The binder covers a mostly helical patch on a YCII-related domain-containing protein from Cyanophyceae, where charged side chains surround a small nonpolar spot formed by an alanine and a proline. It is a 63-residue minibinder that lays two helices over this patch and extends its tail to the neighbouring strands.

Target sequence: MTVDWGLLTGRQGDKGKHQLPNTKHPTPKDKYQMPKYVLLGSYCEDVLEKRAPYRQAHLDGLAKQKESGVLITIGPTKDVTKVFGIYEADDEATVRQLIENDPYWQNGIWTEYSIQEWIQAI

Starting binder: LRELSEEDRARMFRRMKEIREVTEQKMAATTDPAARAKIMEAYRANMRELLDYFLLGPGAAKF

The two are predicted to dock like this:
Amino acid sequence: MTVDWGLLTGRQGDKGKHQLPNTKHPTPKDKYQMPKYVLLGSYCEDVLEKRAPYRQAHLDGLAKQKESGVLITIGPTKDVTKVFGIYEADDEATVRQLIENDPYWQNGIWTEYSIQEWIQAI
Amino acid sequence: LRELSEEDRARMFRRMKEIREVTEQKMAATTDPAARAKIMEAYRANMRELLDYFLLGPGAAKF
């Protein structure tokens, strides 16, 4: 855990700096642009029936992730064979952990997935 | 409501049992009243969605 120097000293000397120790305020964290990642995954067969024990926990988890800002959007294709989602996180491992902790992954509702870093053009 | 084949009725009851079992496991993991209330709310929502899928047809299901 990195202590934010600016919080300890008020309006100056703020956190996130480890390059220019003598600056009166740190390089603003707002210059870092958090990466985005695209999820593409597959649903199991008979998904609308098989998801039943896990559906609400899945939706609740997604709602929390969206509220926290790590999940930008997610949803199935119309035929419910694929899931597509966009995440914003510090690294791919964070996104993988969210997916692999999801009850759909843990219970075989999602059967495969890929994650790719994504650049939003518009 | 549509009629269910013997196979579909058996699948529906199996999934209902699975919902109950998952709910029981979650209830056994906590004594917090707010958490238990949320677990029961999830049980009711999962059961309603499953019954809509089987008794009203796949088009009634939500994502």
């Amino acid at each position: 855990m990195t202590v934010d120097w600016g919080l300890l000293t008020g309006r100056q000397g703020d956190k996130g700096k480890h390059q220019l120790p003598n600056t009166k305020h740190p390089t603003p964290k707002d210059k870092y642009q958090m990466p985005k990642y695209v999820l593409l995954g597959s649903y199991c067969e008979d998904v609308l029936e098989k998801r039943a024990p896990y559906r609400q926990a899945h939706l609740d988890g997604l709602a929390k992730q969206k509220e926290s800002g790590v999940l930008i959007t997610i949803g199935p294709t119309k035929d419910v064979t694929k899931v597509f989602g966009i995440y914003e996180a510090d690294d791919e491992a964070t996104v993988r952990q969210l997916i692999e902790n999801d009850p759909y992954w843990q219970n075989g509702i999602w059967t495969e997935y890929s994650i790719q870093e994504w650049i939003q053009a518009i | 409501l549509r009629e269910l084949s013997e196979e579909d009725r058996a699948r529906m009851f199996r999934r209902m049992k699975e919902i109950r079992e998952v709910t029981e496991q979650k209830m056994a993991a906590t004594t917090d009243p707010a958490a238990r209330a949320k677990i029961m709310e999830a049980y009711r929502a999962n059961m309603r969605e499953l019954l809509d899928y089987f008794l009203l047809g796949p088009g009634a299901a939500k994502f």

All the structures and outcomes here are computed predictions, and none has been tested by experiment. Each mutant is made from, and compared with, the current lead, meaning the best design so far.

## Arg11Tyr and Tyr53Arg

The binder's Arg11 forms salt bridges with target Asp46 and Glu49, while its Tyr53 rests against target Leu48 and Glu49. With Arg11Tyr and Tyr53Arg, the mutant ranks far worse. It has no reliable placement on the target, and either the lost charge pairing or the lost ring could be responsible.

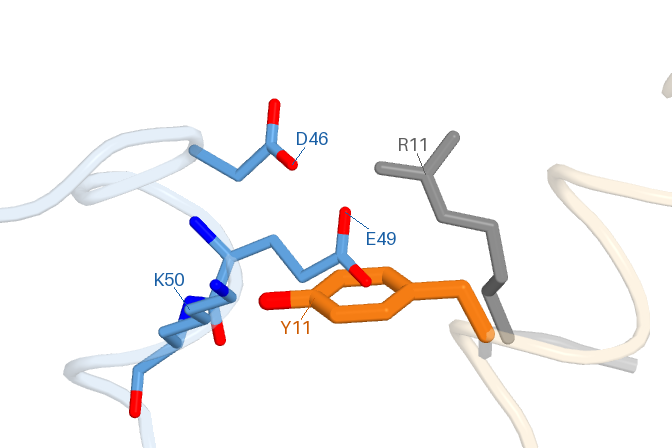
Arg11Tyr overlaid on the earlier pose, with the old side chain gray, the new one orange, and target Asp46, Glu49 and Lys50 blue. These views use one predicted model apiece and draw its polar contacts as dashes; the discussion ignores those that don't recur across predictions.

## Arg15Ile, Ala45Asn and Lys62Ala

These swaps alter Arg15, which pairs with target Glu49; Ala45, which touches target Gln56; and Lys62, which makes a backbone hydrogen bond to target Arg51. Predicted binding is greatly reduced. The resulting complex is too uncertain to interpret, and no single swap can be blamed.

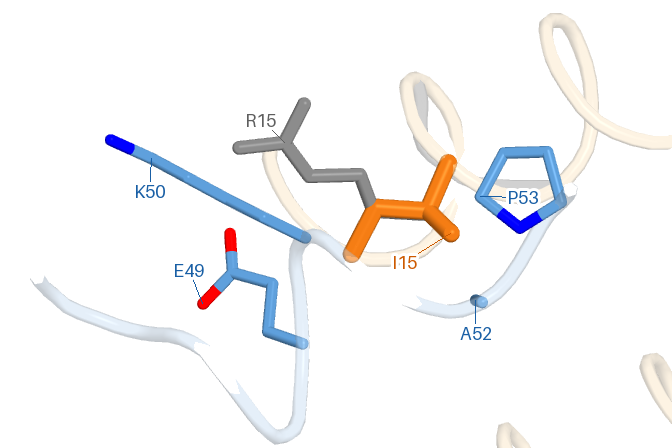
Arg15Ile overlaid on the earlier pose, near target Glu49, Lys50, Ala52 and Pro53.

## Gly59Glu

Gly59, in the binder's tail, has no consistent contact with the target. Gly59Glu ranks better and becomes the current lead. The glutamate finds no steady partner either, and the only new feature brings binder Arg15 near the like charge of target Lys50, so the contacts do not explain the gain.

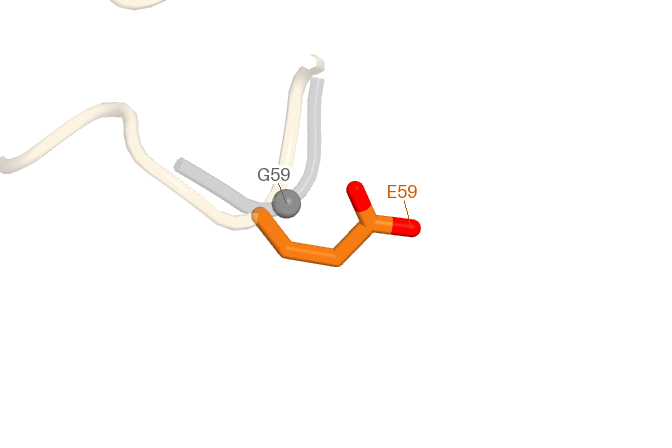
Gly59Glu, with no target residue close enough to draw.

## Ile19Met and Phe63Gln

Ile19, on the binder's first helix, covers target Ala52 and Pro53. The terminal Phe63 lies against target Pro76 and Val80 and makes a backbone hydrogen bond to target Arg55. Swapping them for methionine and glutamine puts the mutant far behind in the prediction, with no dependable pose. Either swap could disturb a nonpolar contact.

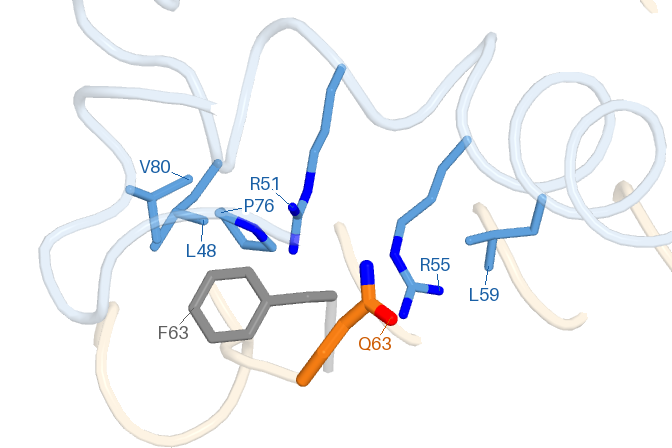
Phe63Gln among target Arg55, Leu59, Pro76 and Val80.

## Phe54Val

Phe54, on the binder's second helix, leans on target Glu49. Phe54Val alone ranks far worse, and the binder's position becomes uncertain. Valine is shorter and less suited to a helix, so it may both lose the contact and unsettle the fold.

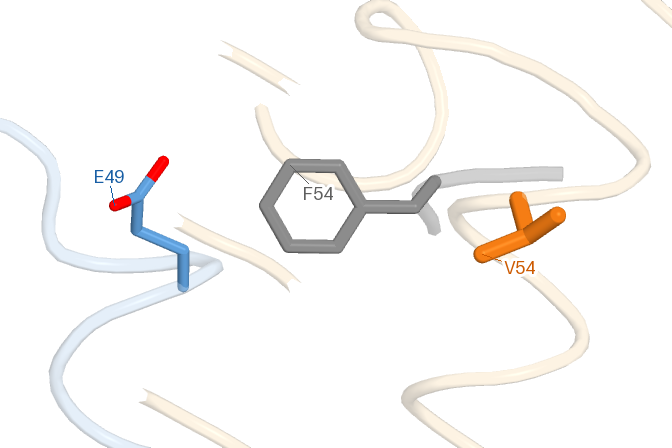
Phe54Val overlaid on the earlier pose, beside target Glu49.

## Glu18Arg and Phe63Asp

Glu18Arg reverses a binder charge that only grazes target Pro53, and Phe63Asp replaces the ring lying on target Pro76 and Val80. Predicted binding falls sharply. No trustworthy pose emerges; a carboxylate would plausibly suit that nonpolar site poorly, but its effect is not isolated.

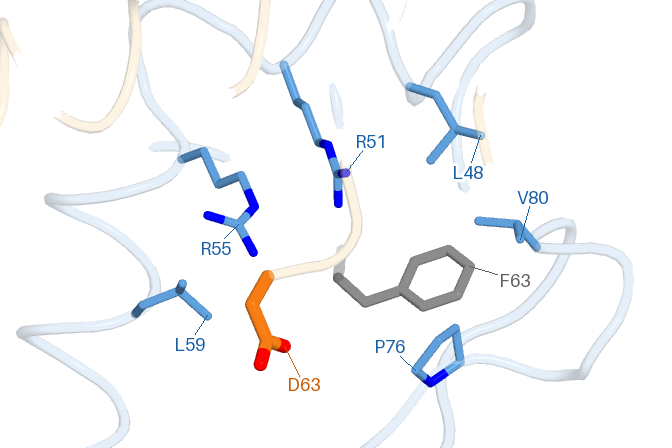
Phe63Asp overlaid on the earlier pose, near target Arg55, Pro76 and Val80.

## Glu18Ile, Ala45Asn and Glu49Asn

The binder's own Glu49 forms a salt bridge with target Arg51 and lies along target Arg55. Here it changes together with Glu18, at the edge of target Pro53, and Ala45, against target Gln56. The mutant comes out far behind in the prediction and cannot be placed reliably. Ala45Asn has now appeared in two heavy losses, though never alone.

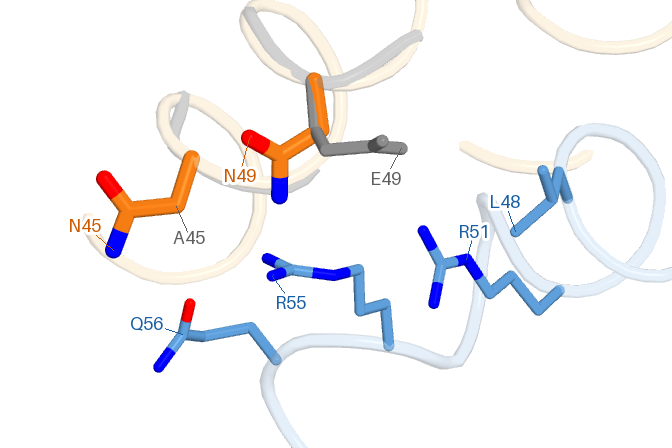
Glu49Asn and Ala45Asn overlaid on the earlier pose, with target Leu48, Arg51, Arg55 and Gln56.

## Glu18Ile and Phe63Leu

Glu18Ile, next to target Pro53, is now paired with Phe63Leu, which keeps a hydrophobic side chain where the ring meets target Pro76 and Val80. This ranks far worse. There is no credible pose to inspect, but hydrophobicity at these two positions is apparently not enough.

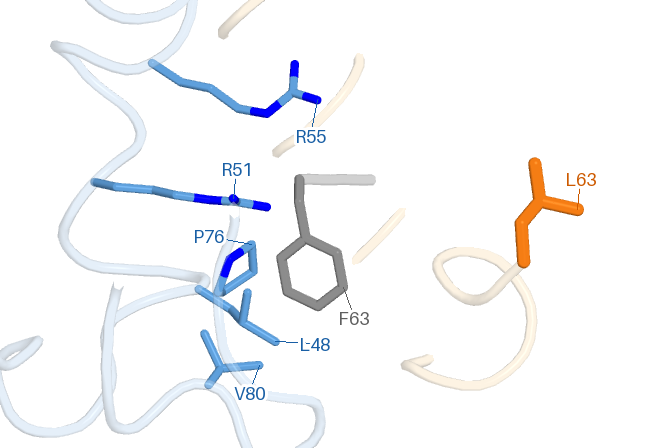
Phe63Leu overlaid on the earlier pose, near target Arg55, Pro76 and Val80.

## Glu49Ala

Glu49Ala removes the binder carboxylate that pairs with target Arg51, shortening a side chain that also touches target Arg55. Predicted binding is improved, and the swap is carried forward. Alanine keeps the contact with Arg55, although binder Phe63 loses its backbone hydrogen bond to that residue. The salt bridge seems dispensable, and a small, helix-favoring residue may simply fit better here.

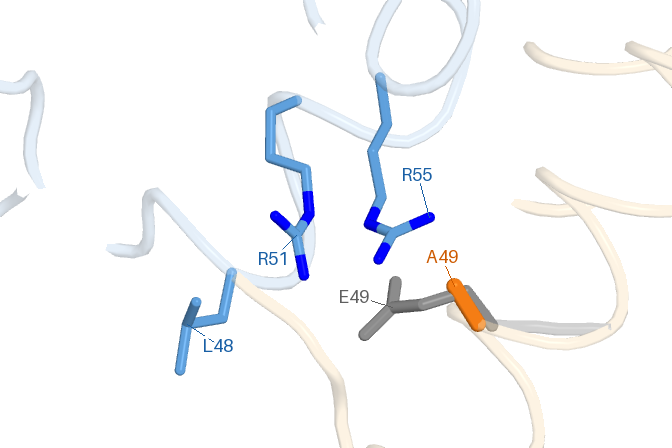
Glu49Ala facing target Leu48, Arg51 and Arg55.

## Glu18Leu

The binder's Glu18 still only brushes target Pro53. On its own, Glu18Leu leaves the mutant far behind the current lead in the prediction. Its placement is unresolved, and so light an original contact does not explain so large a loss.

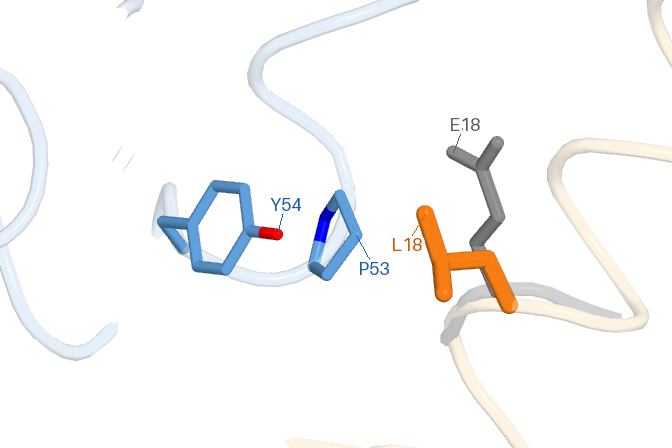
Glu18Leu overlaid on the earlier pose, beside target Pro53 and Tyr54.

## Leu50His

Leu50, on the binder's second helix, sits against target Glu49 and Ala52. With Leu50His, predicted binding is strongly reduced and no convincing complex forms. A rigid, polar ring may be hard to accommodate so close to the target helix.

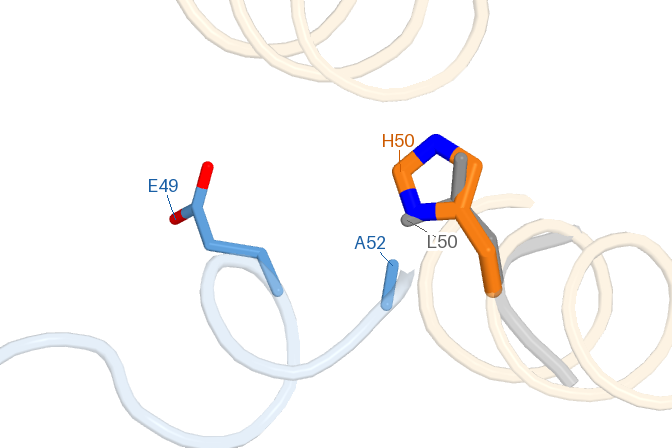
Leu50His overlaid on the earlier pose, with target Glu49 and Ala52.

## Arg15Gly, Glu18Leu and Leu50Asn

In the current lead, Arg15 pairs with target Glu49 and touches target Lys50, Glu18 skims target Pro53, and Leu50 meets target Glu49 and Ala52. The mutant carrying Arg15Gly, Glu18Leu and Leu50Asn ranks better, and all three swaps are kept.

Leu18 now lies against target Lys50 and Pro53, while Gly15 and Asn50 make only glancing contacts. Binder Arg14 takes over the salt bridge to target Glu49 as binder Arg11 shifts to target Leu48. The binder also loses Ala42's contact with target Gln56 and Asn46's hydrogen bond to target Ala52.

Since Glu18Leu alone does badly, context evidently matters. Smaller or more polar neighbours may let the helices settle so that leucine reaches the proline.

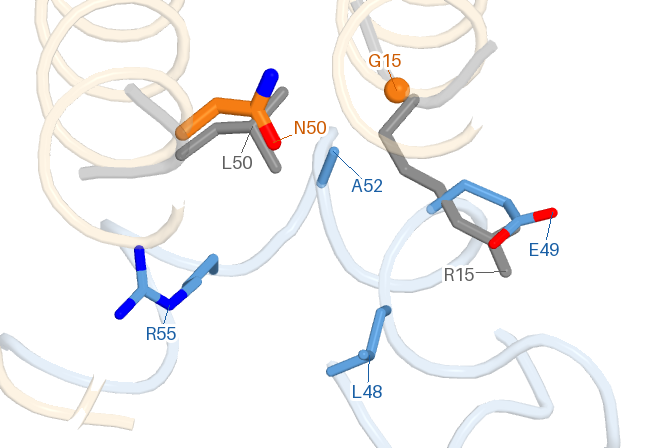
Arg15Gly and Leu50Asn, with the old binder overlaid on the new pose, near target Leu48, Glu49, Ala52 and Arg55.

## Arg11His, Arg14Tyr and Lys62Phe

These swaps replace three basic binder residues: Arg11 on target Leu48, Arg14 paired with target Glu49, and Lys62, whose backbone hydrogen bond now goes to target Arg55. Predicted binding is reduced. His11 hydrogen-bonds to target Glu49, Tyr14 rests against it, and Phe62 reaches target Leu59. However, the salt bridge is gone, and binder Phe63 loses contact with target Tyr43 and Leu48 and its hydrogen bond to target Arg51. Those losses probably outweigh the gains.

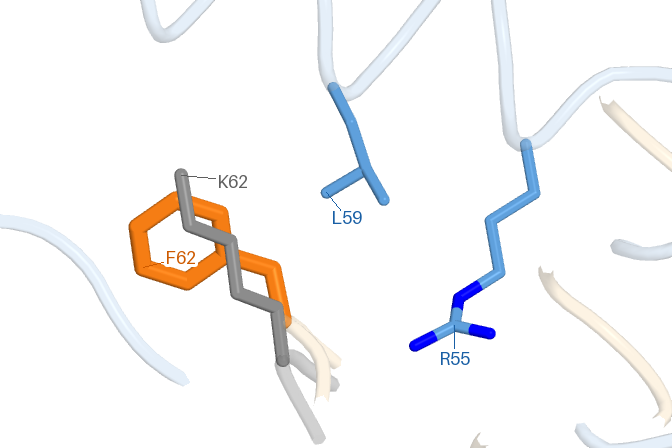
Lys62Phe beside target Arg55 and Leu59.

## Ile19Trp

Ile19Trp puts the largest side chain where the binder's isoleucine covers target Ala52 and Pro53. It ranks far worse, without a well-defined pose. Alanine and proline offer a shallow, unyielding surface that probably leaves no room for an indole.

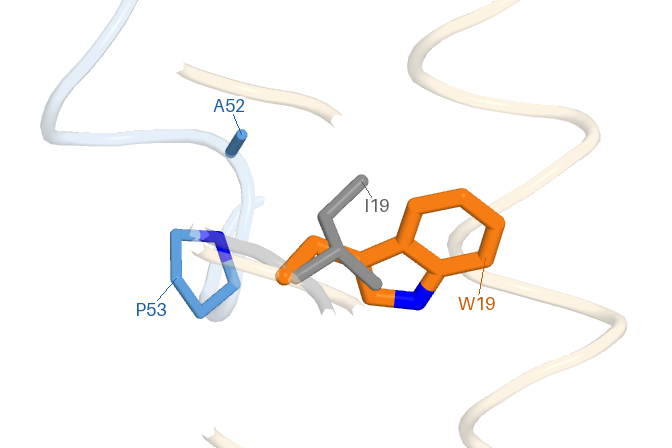
Ile19Trp at target Ala52 and Pro53.

## Ile19Ser, Ala45Leu and Glu59Asp

This mutant shrinks Ile19 over target Ala52 and Pro53, enlarges Ala45 against target Gln56, and shortens Glu59, which has no regular partner. It comes out far behind in the prediction. Ser19 and Leu45 keep the same partners, Asp59 stays free, and binder Asn46 and Asn50 even gain contacts. But binder Val22 leaves target Tyr54, and Phe63 loses target Leu48 and its hydrogen bond to target Arg51. Serine may cover the nonpolar spot poorly, though the other swaps could contribute.

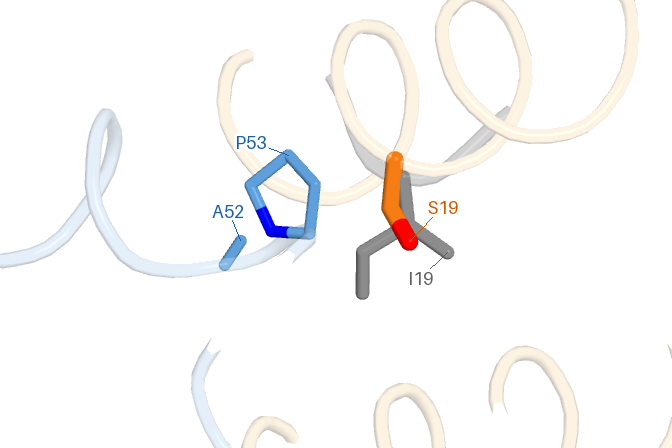
Ile19Ser at target Ala52 and Pro53.

## Tyr53Asp and Phe63Val

Binder Tyr53 now rests on target Leu48 and Arg55, while Phe63 touches target Tyr43, Leu48, Arg51, Pro76 and Val80. Tyr53Asp with Phe63Val improves predicted binding, making this the current lead.

Asp53 forms salt bridges with target Arg51 and Arg55. Val63 retains the backbone hydrogen bonds to both arginines and nestles against target Leu62, Ile74, Gly75 and Pro76. Binder Asn46 gains a backbone bond with target Arg55 as Ala49 trades its own for side-by-side packing, and binder Arg11 leaves target Leu48. Charge pairing and a more compact terminus could both help, but their contributions cannot be separated.

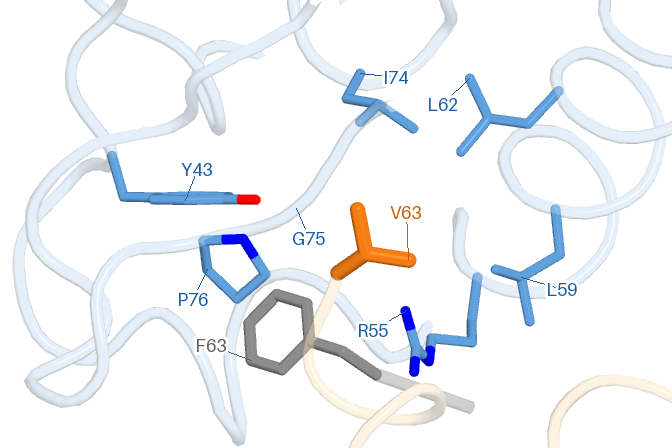
Phe63Val among target Tyr43, Leu62, Ile74, Gly75 and Pro76.

## Ile19Phe

In the current lead, Ile19 contacts target Ala52. Ile19Phe ranks worse. The ring lands on target Pro53, which binder Leu18 and Val22 no longer touch, and Leu18 also loses target Lys50. New contacts from binder Asp8 and Met12 to target Leu48 suggest that the extra bulk tilts the first helix.

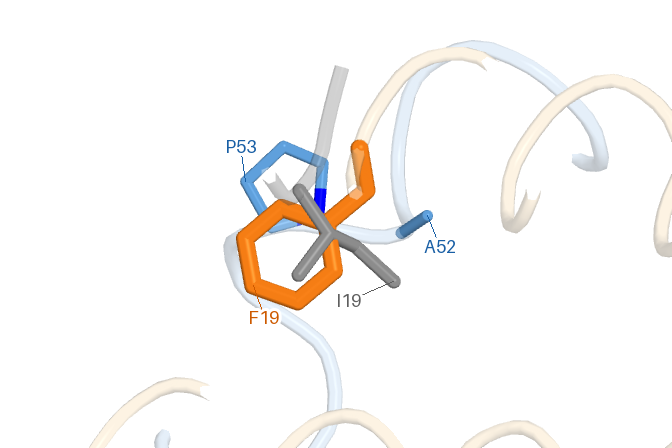
Ile19Phe at target Ala52 and Pro53.

## Asn46Ser

The binder's Asn46 hydrogen-bonds to the backbone of target Pro53, Arg55 and Gln56. Asn46Ser comes out behind in the prediction. Serine only grazes target Ala52 and Pro53, and binder Ala49 loses its contact with target Arg55. The shorter side chain probably cannot span the gap that the amide bridges.

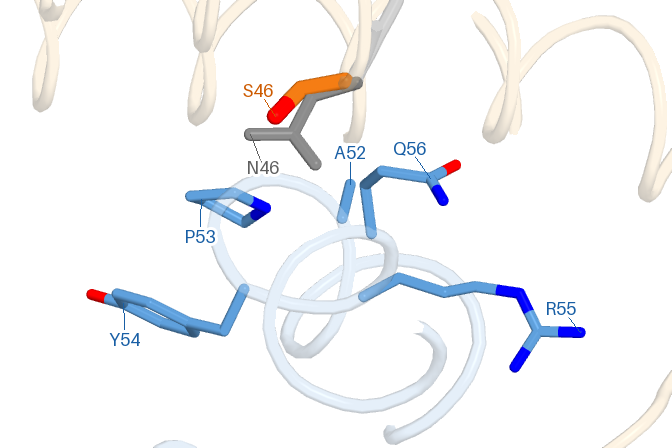
Asn46Ser beside target Ala52, Pro53, Tyr54, Arg55 and Gln56.

## What the target wants from a binder

The best design overall is the Tyr53Asp and Phe63Val mutant, which also carries Arg15Gly, Glu18Leu, Glu49Ala, Leu50Asn and Gly59Glu. It ranks far better than the start, and its interface is predicted with confidence.

Final binder: LRELSEEDRARMFRGMKLIREVTEQKMAATTDPAARAKIMEAYRANMRANLDDFLLGPEAAKV

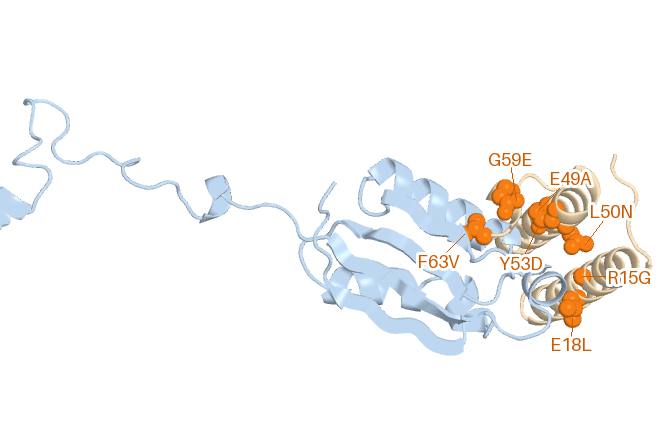
The whole final complex, with the target pale blue, the binder pale orange, and side chains that differ from the start as orange spheres.

On the binder's first helix, the predictions favor medium-sized aliphatic side chains, with Leu18, Ile19 and Val22 covering target Ala52, Pro53 and Tyr54. Beside them, Arg14 supplies a positive charge for target Glu49.

On the second helix, they favor an amide at position 46 to bond with the target backbone and a small residue at 49 against target Arg55. The best design also keeps Ala45 against target Gln56 and offers Asp53 to target Arg51 and Arg55. Its tail holds those arginines through backbone hydrogen bonds from positions 62 and 63, with Val63 tucked against the target's strand.

The predictions disfavor aromatic bulk at binder position 19, serine at 46, histidine at 50 and valine in place of Phe54. Glutamine, aspartate and leucine at 63 appear only in poorly ranked double mutants, so that warning is less certain. Leu18 is favored only alongside Gly15 and Asn50, and the three are best treated as a set.